Fitting a minibinder to pyridoxine/pyridoxamine 5'-phosphate oxidase

How can a small protein cover a surface where charged side chains lie among hydrophobic ones? Burying nonpolar groups is usually favorable, but stripping water from a charge is costly unless a partner takes its place. This site on pyridoxine/pyridoxamine 5'-phosphate oxidase from Bacteroidota poses that problem across helices, strands and loops.

The target sequence: MIEEVSNFLNEIRHDFSSRPLNMESVLDNPMEQYAQWFEEAVGSQILDPKAMVLTTVNSRGVPSSRVLYARGITREGFIFYTNYNSRKAKEMEENPFVCVNIHWPELERQIRASGKIEKVKAEVSDKYFSGRPRASQIGAWASDQSDKLSSREELEKKVEEFEKKFRGRDVPRPPHWGGYFMKVDYFEFWQGRAARLHDRIVYDWNKESRTWDKHRISP

The starting minibinder, 86 residues long: DMAERLIELLKEKFGDEVSNIYVIKIRDPDDPTAGEFLLIALRFRGERYIYEAEVDEDGKLHVPGNTYGPDPDDAEEVRRVLLEVN

Co-folded model of the target and the binder:
Amino acid sequence: MIEEVSNFLNEIRHDFSSRPLNMESVLDNPMEQYAQWFEEAVGSQILDPKAMVLTTVNSRGVPSSRVLYARGITREGFIFYTNYNSRKAKEMEENPFVCVNIHWPELERQIRASGKIEKVKAEVSDKYFSGRPRASQIGAWASDQSDKLSSREELEKKVEEFEKKFRGRDVPRPPHWGGYFMKVDYFEFWQGRAARLHDRIVYDWNKESRTWDKHRISP
Amino acid sequence: DMAERLIELLKEKFGDEVSNIYVIKIRDPDDPTAGEFLLIALRFRGERYIYEAEVDEDGKLHVPGNTYGPDPDDAEEVRRVLLEVN
Repeated sequence: MIEEVSNFLNEIRHDFSSRPLNMESVLDNPMEQYAQWFEEAVGSQILDPKAMVLTTVNSRGVPSSRVLYARGITREGFIFYTNYNSRKAKEMEENPFVCVNIHWPELERQIRASGKIEKVKAEVSDKYFSGRPRASQIGAWASDQSDKLSSREELEKKVEEFEKKFRGRDVPRPPHWGGYFMKVDYFEFWQGRAARLHDRIVYDWNKESRTWDKHRISP
Repeated sequence: DMAERLIELLKEKFGDEVSNIYVIKIRDPDDPTAGEFLLIALRFRGERYIYEAEVDEDGKLHVPGNTYGPDPDDAEEVRRVLLEVN
């Protein structure tokens, strides 16, 4: 059992570390390059290919980070939905510059991106929320992320209260829940290699040409 | 199992137009009240599409839209077929 897991991980690592990351083969748009790497990650049956670490920084320069999932992946960036009263949301209000890190150690791969956050239009958040299951909609009303909660039973009582409040009608989006768009202007793709000297390709958004400039950087 | 039903449904409806179908259970680490999610990734007509779907307490699949996909009409066609699992 332990030997079988170790053999599986070593085989995957060897396979991916044998694949060069070349300027000639990467896609012109880094969100498309991310989608290609994501398909490869999912196909490799790694544990959590969707997870990314979002880092925010408050007005005093103090960072914080957490794992989350992007709900939208566009040619221009990522869309996240969250509680607007969360620490991350308060920090993004103070300072809209953020970064994300995606690490797939099973593949010896890492992806880094930076950009600027803005709230999506309310209609976008309303549409996404309306497509969620009712229990999840009620949970969004009952749960105020980062708030102090005395017990699990207190959360369950809040759920019951909102279930009663909205009985017989559609659940509206809570004012504290909605979406952010991260417009990316930097990407880095990192591939570990069987030899030392890993491959690293950076994409920088060029505002003048409205294109992505690609280049290799030192390991 | 919902993952097997979705894979079979996609193959039945689209045949050779669909390939590289992956359905993985995931949990949203940033939304503690959300139910279980399914990550659905596939190729449709040669292009990549990604959906994140929630399964409610009655076992019904909810697909608010696609997370990724280059053609919006194709993305909607796939989304409608996913909902036929209900």

All structures and changes in binding described here come from a computer model judging predicted interfaces, and none is measured. Each mutant is compared with the baseline, the best design so far. Target residues are always labelled as such, and all others belong to the binder.

1. D30P puts proline in a binder loop and comes out behind in the prediction. D30 rests against target L68 and forms a salt bridge with target K88, whereas proline only grazes target V67 and L68. P29 also loses contact with target V67, and T67 loses its hydrogen bond to the backbone of target R71. Both the missing charge and a stiffer loop may contribute, and D30 stays.

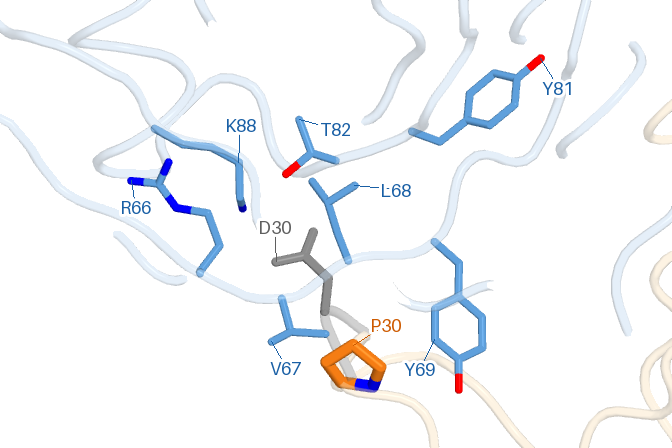
D30P near target V67, L68 and K88, with the old side chain in gray, the new one in orange and target residues in blue. Each close-up shows one of several predicted models, with close polar atoms joined by dashes; only those that persist from model to model count as bonds in the text.

2. With R48L, on strand 3, the prediction puts the mutant ahead. Arginine lies against target Q36 and E39 and forms a salt bridge with the latter. Leucine gives up that bridge and packs against target A35 and E39. This stretch of helix seems to suit a compact nonpolar group, perhaps because R43 already offers target E39 a charged partner. R48L joins the baseline.

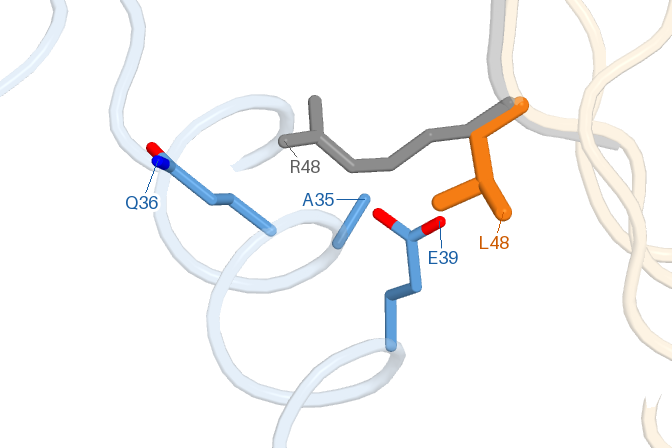
R48L beside target A35, Q36 and E39.

3. E54L, also on strand 3, falls behind in the prediction. Glutamate makes a salt bridge with target R132 and a hydrogen bond to target S136 while touching target P133. Leucine keeps only the proline contact. Elsewhere, T33 and T67 lose hydrogen bonds, although I24 gains contact with target V42. The polar partners here probably call for a carboxylate, and E54 is retained.

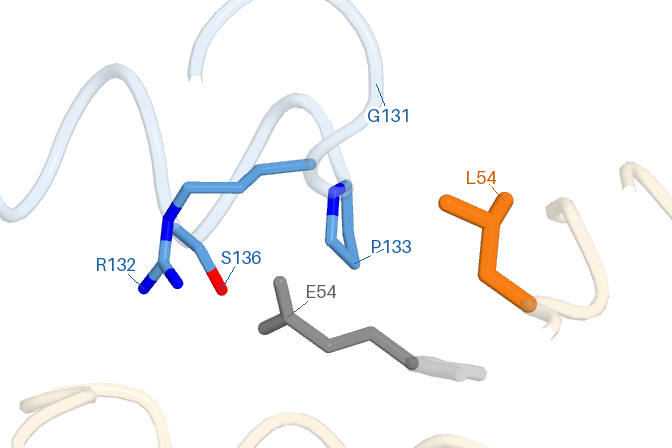
E54L with target R132, P133 and S136.

4. On strand 2, F37E comes out ahead in the prediction. Phenylalanine leans on target R71, and glutamate replaces that contact with a salt bridge. An aromatic ring can sit well against arginine, but an opposite charge appears to serve better here, even with other binder acids nearby. F37E is carried forward.

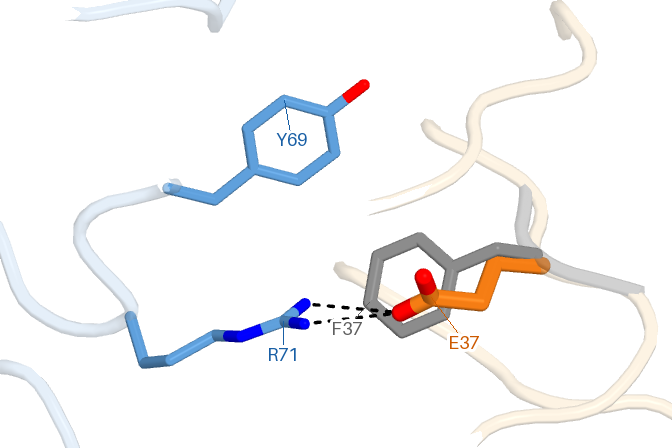
F37E with target Y69 and R71.

5. The loop mutation A34Q comes out about level with the baseline in the prediction. Alanine only brushes target R132 and S136. Glutamine also reaches toward target R71 but makes no firm contact, and D56 slips off target P133. The longer side chain apparently finds nothing useful to hold, and A34 remains.

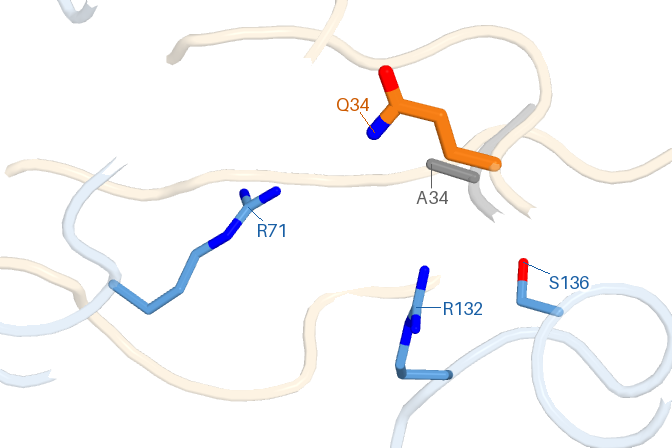
A34Q near target R71, R132 and S136.

6. N20Q and T67Y, both in loops, together land behind in the prediction. Either amide at position 20 scarcely reaches target E39. Tyrosine at 67 preserves the backbone pairing with target I73 and extends the packing to target A70, but loses threonine's hydrogen bond to the backbone of target R71. That loss is a plausible cause, though neither mutation is tested alone. Both are dropped.

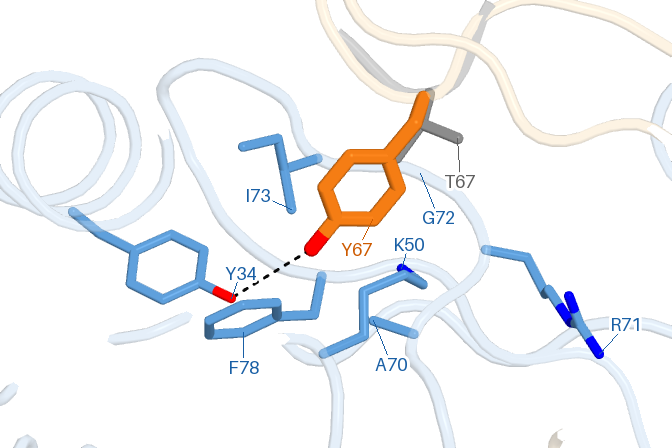
T67Y against target A70, R71, G72 and I73.

7. Combining L39I on strand 2 with E57D in a loop leaves the mutant behind in the prediction. Isoleucine meets target F38 and K50, as leucine does. Aspartate loses glutamate's faint contact with target A135, while N20 gains a hydrogen bond to target E39. These contacts do not explain the setback, and the baseline is unchanged.

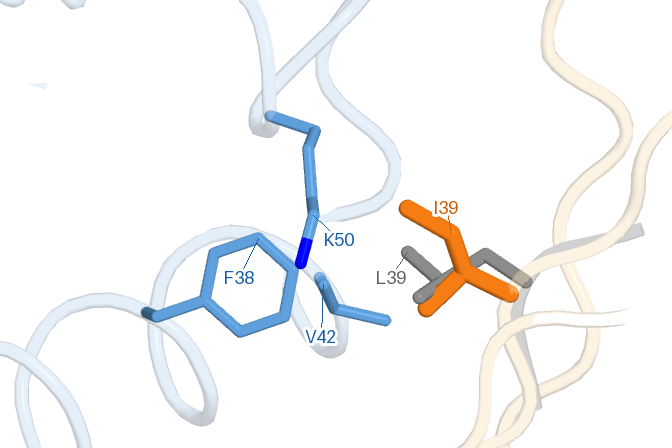
L39I with target F38, V42 and K50.

8. E57K reverses a loop charge, and the prediction is roughly a tie. Glutamate is only marginally in touch with target A135, and lysine has no lasting target contact. Charge seems to matter little at this edge of the interface, which hints, without proof, that L39I is the costly half of the previous mutant. E57 stays.

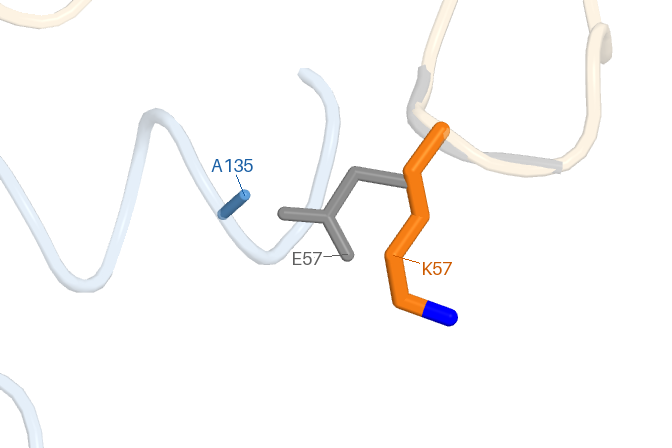
E57K near target A135.

9. E37Y places an aromatic ring on strand 2 and comes out behind in the prediction. Tyrosine lies against target R71 and hydrogen bonds to target R71 and R132, but the salt bridge is gone. Since phenylalanine and tyrosine both trail glutamate, negative charge is probably worth more here than ring packing or neutral hydrogen bonds. The baseline keeps E37.

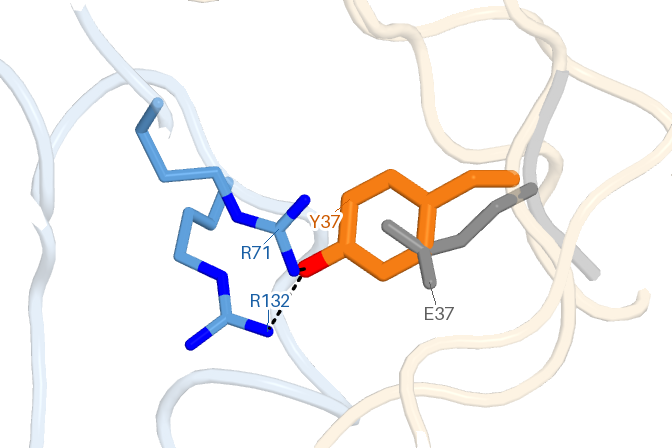
E37Y with target R71 and R132.

10. Y22N on strand 1 and the loop mutation D30L together come out far behind in the prediction. Tyrosine covers target V42 and G43, while the smaller asparagine reaches only the valine. Leucine at 30 keeps a backbone hydrogen bond to target Q145, but shifts from target L68 to target R66 and V67 and loses the salt bridge to target K88. N20 gains a hydrogen bond to target E39. The lost bridge echoes D30P, though reduced packing at 22 may share the blame. Neither mutation is kept.

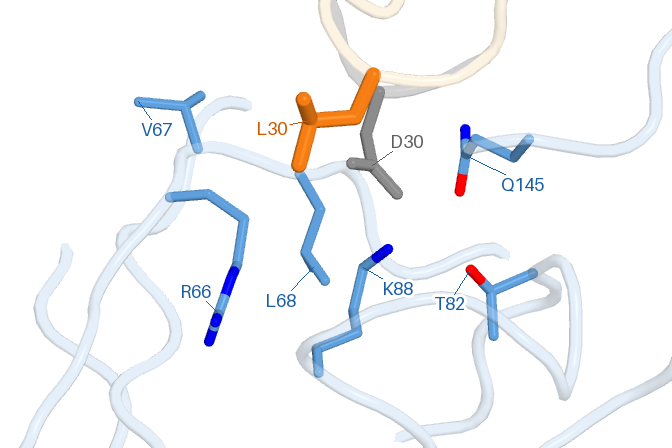
D30L among target R66, V67, L68, K88 and Q145.

11. A41V on strand 2 and E52D on strand 3 together move the design ahead in the prediction. Alanine has no stable contact with the target, whereas valine reaches target V42. Aspartate keeps the salt bridges to target K50 and R71, although both it and L39 now lack packing against that lysine. The gain could reflect the new hydrophobic contact, a shorter acid with less flexibility to lose, or both. The pair enters the baseline.

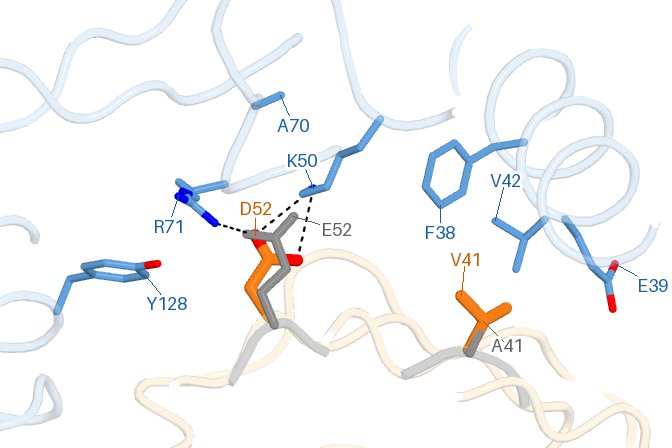
E52D and A41V with target V42, K50 and R71.

12. For the loop mutation T33S, the prediction is neither ahead nor behind. Both residues sit against target S136 and G139. The serine adds hydrogen bonds with target R132 and S136, and D30 gains one to target T82. New hydrogen bonds need not improve an interface, possibly because they replace similar bonds to water. T33 is retained.

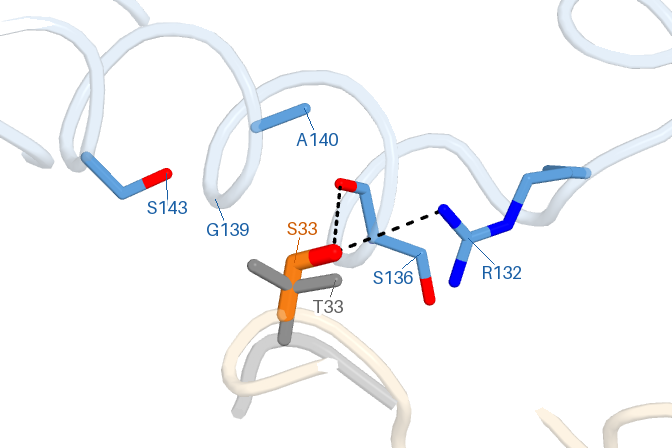
T33S beside target R132, S136 and G139.

13. I24E, on strand 1, finishes about even with the baseline in the prediction. Isoleucine only skims target V42, and glutamate is similarly loose against target V42 and P49. The position is probably exposed enough for a charge to stay hydrated. The mutation is not adopted.

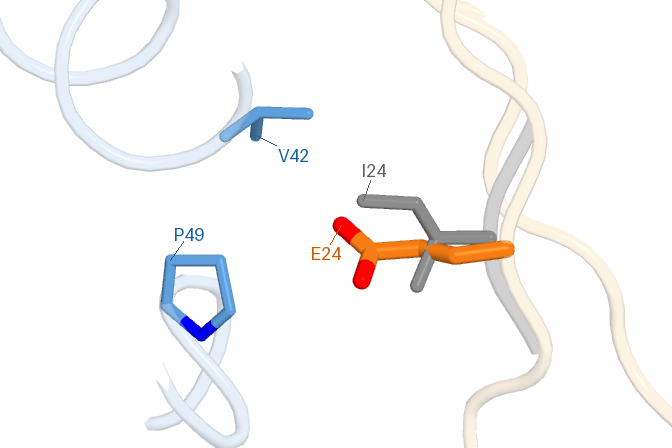
I24E near target V42 and P49.

14. D52P puts proline into strand 3, and the mutant falls far behind in the prediction. The salt bridges to target K50 and R71 give way to packing against target Y128. I26 also loses its hold on target K50, and T67 its packing on target I73. Although D31 now pairs with target R71 and L39 regains target K50, these gains evidently do not compensate. Proline removes both the charge and a backbone NH, so it may disturb the sheet as well. D52 stays.

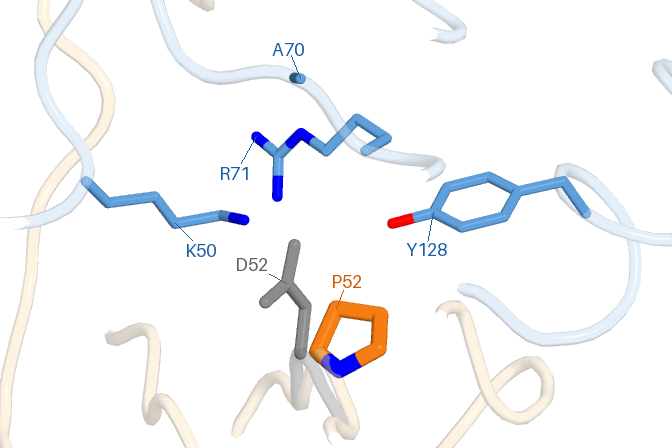
D52P with target K50, R71 and Y128.

15. Y68F removes a hydroxyl from a loop residue and comes out essentially level in the prediction. Either ring nestles against target A35 and I73, suggesting that the ring does the work and the hydroxyl adds little. The baseline keeps Y68.

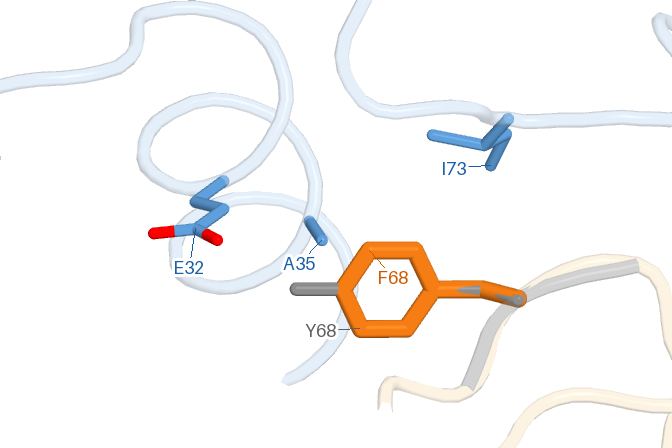
Y68F beside target E32, A35 and I73.

16. With N20R, in a loop, the prediction hardly moves. Asparagine barely reaches target E39, while arginine forms a salt bridge with it. An exposed bridge from a flexible side chain may be worth little, especially when R43 already engages the same acid. N20 remains.

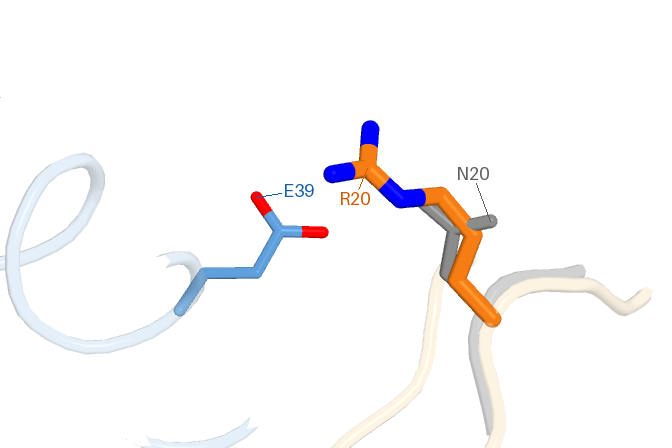
N20R with target E39.

The best design overall is mutant 11, which carries F37E, A41V, R48L and E52D. It comes out far ahead of the starting design in the prediction, and its interface is modelled with confidence.

Its sequence: DMAERLIELLKEKFGDEVSNIYVIKIRDPDDPTAGEELLIVLRFRGELYIYDAEVDEDGKLHVPGNTYGPDPDDAEEVRRVLLEVN

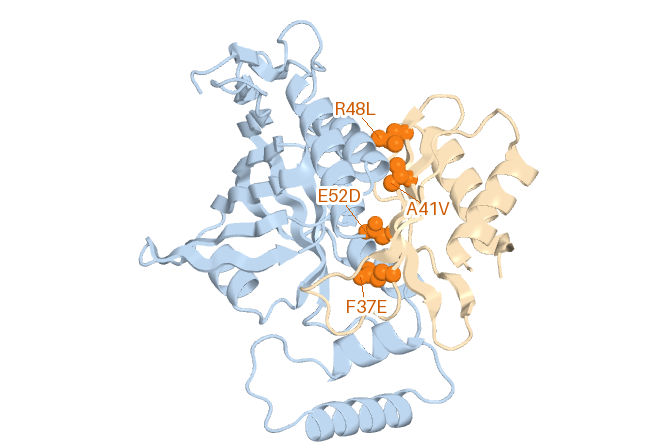
The final complex, with the target in pale blue, the binder in pale orange and the side chains changed by F37E, A41V, R48L and E52D as orange spheres.

Against this target, the predictions favor acids facing the basic residues: E37 at target R71, D52 at target K50 and R71, E54 at target R132, and D30 at target K88. D28 and D31 extend that network in the model, though neither is varied.

Along the target helix from A35 to G43, they favor mostly nonpolar cover. Leucine at 48 is preferred to arginine, while L39 and I50 meet target F38, and R43 supplies the charge for target E39. V41 and Y22 cover target V42, and T67 hydrogen bonds to the backbone of a target strand, although the support for these three comes only from paired mutations. At 68, either tyrosine or phenylalanine serves.

The predictions are largely indifferent to the single mutations tried at 20, 24, 33, 34 and 57, even those that add polar contacts. They disfavor proline at 30 or 52, leucine at 54 and an aromatic ring at 37, each of which leaves the binder without an acid where the target presents a positive charge.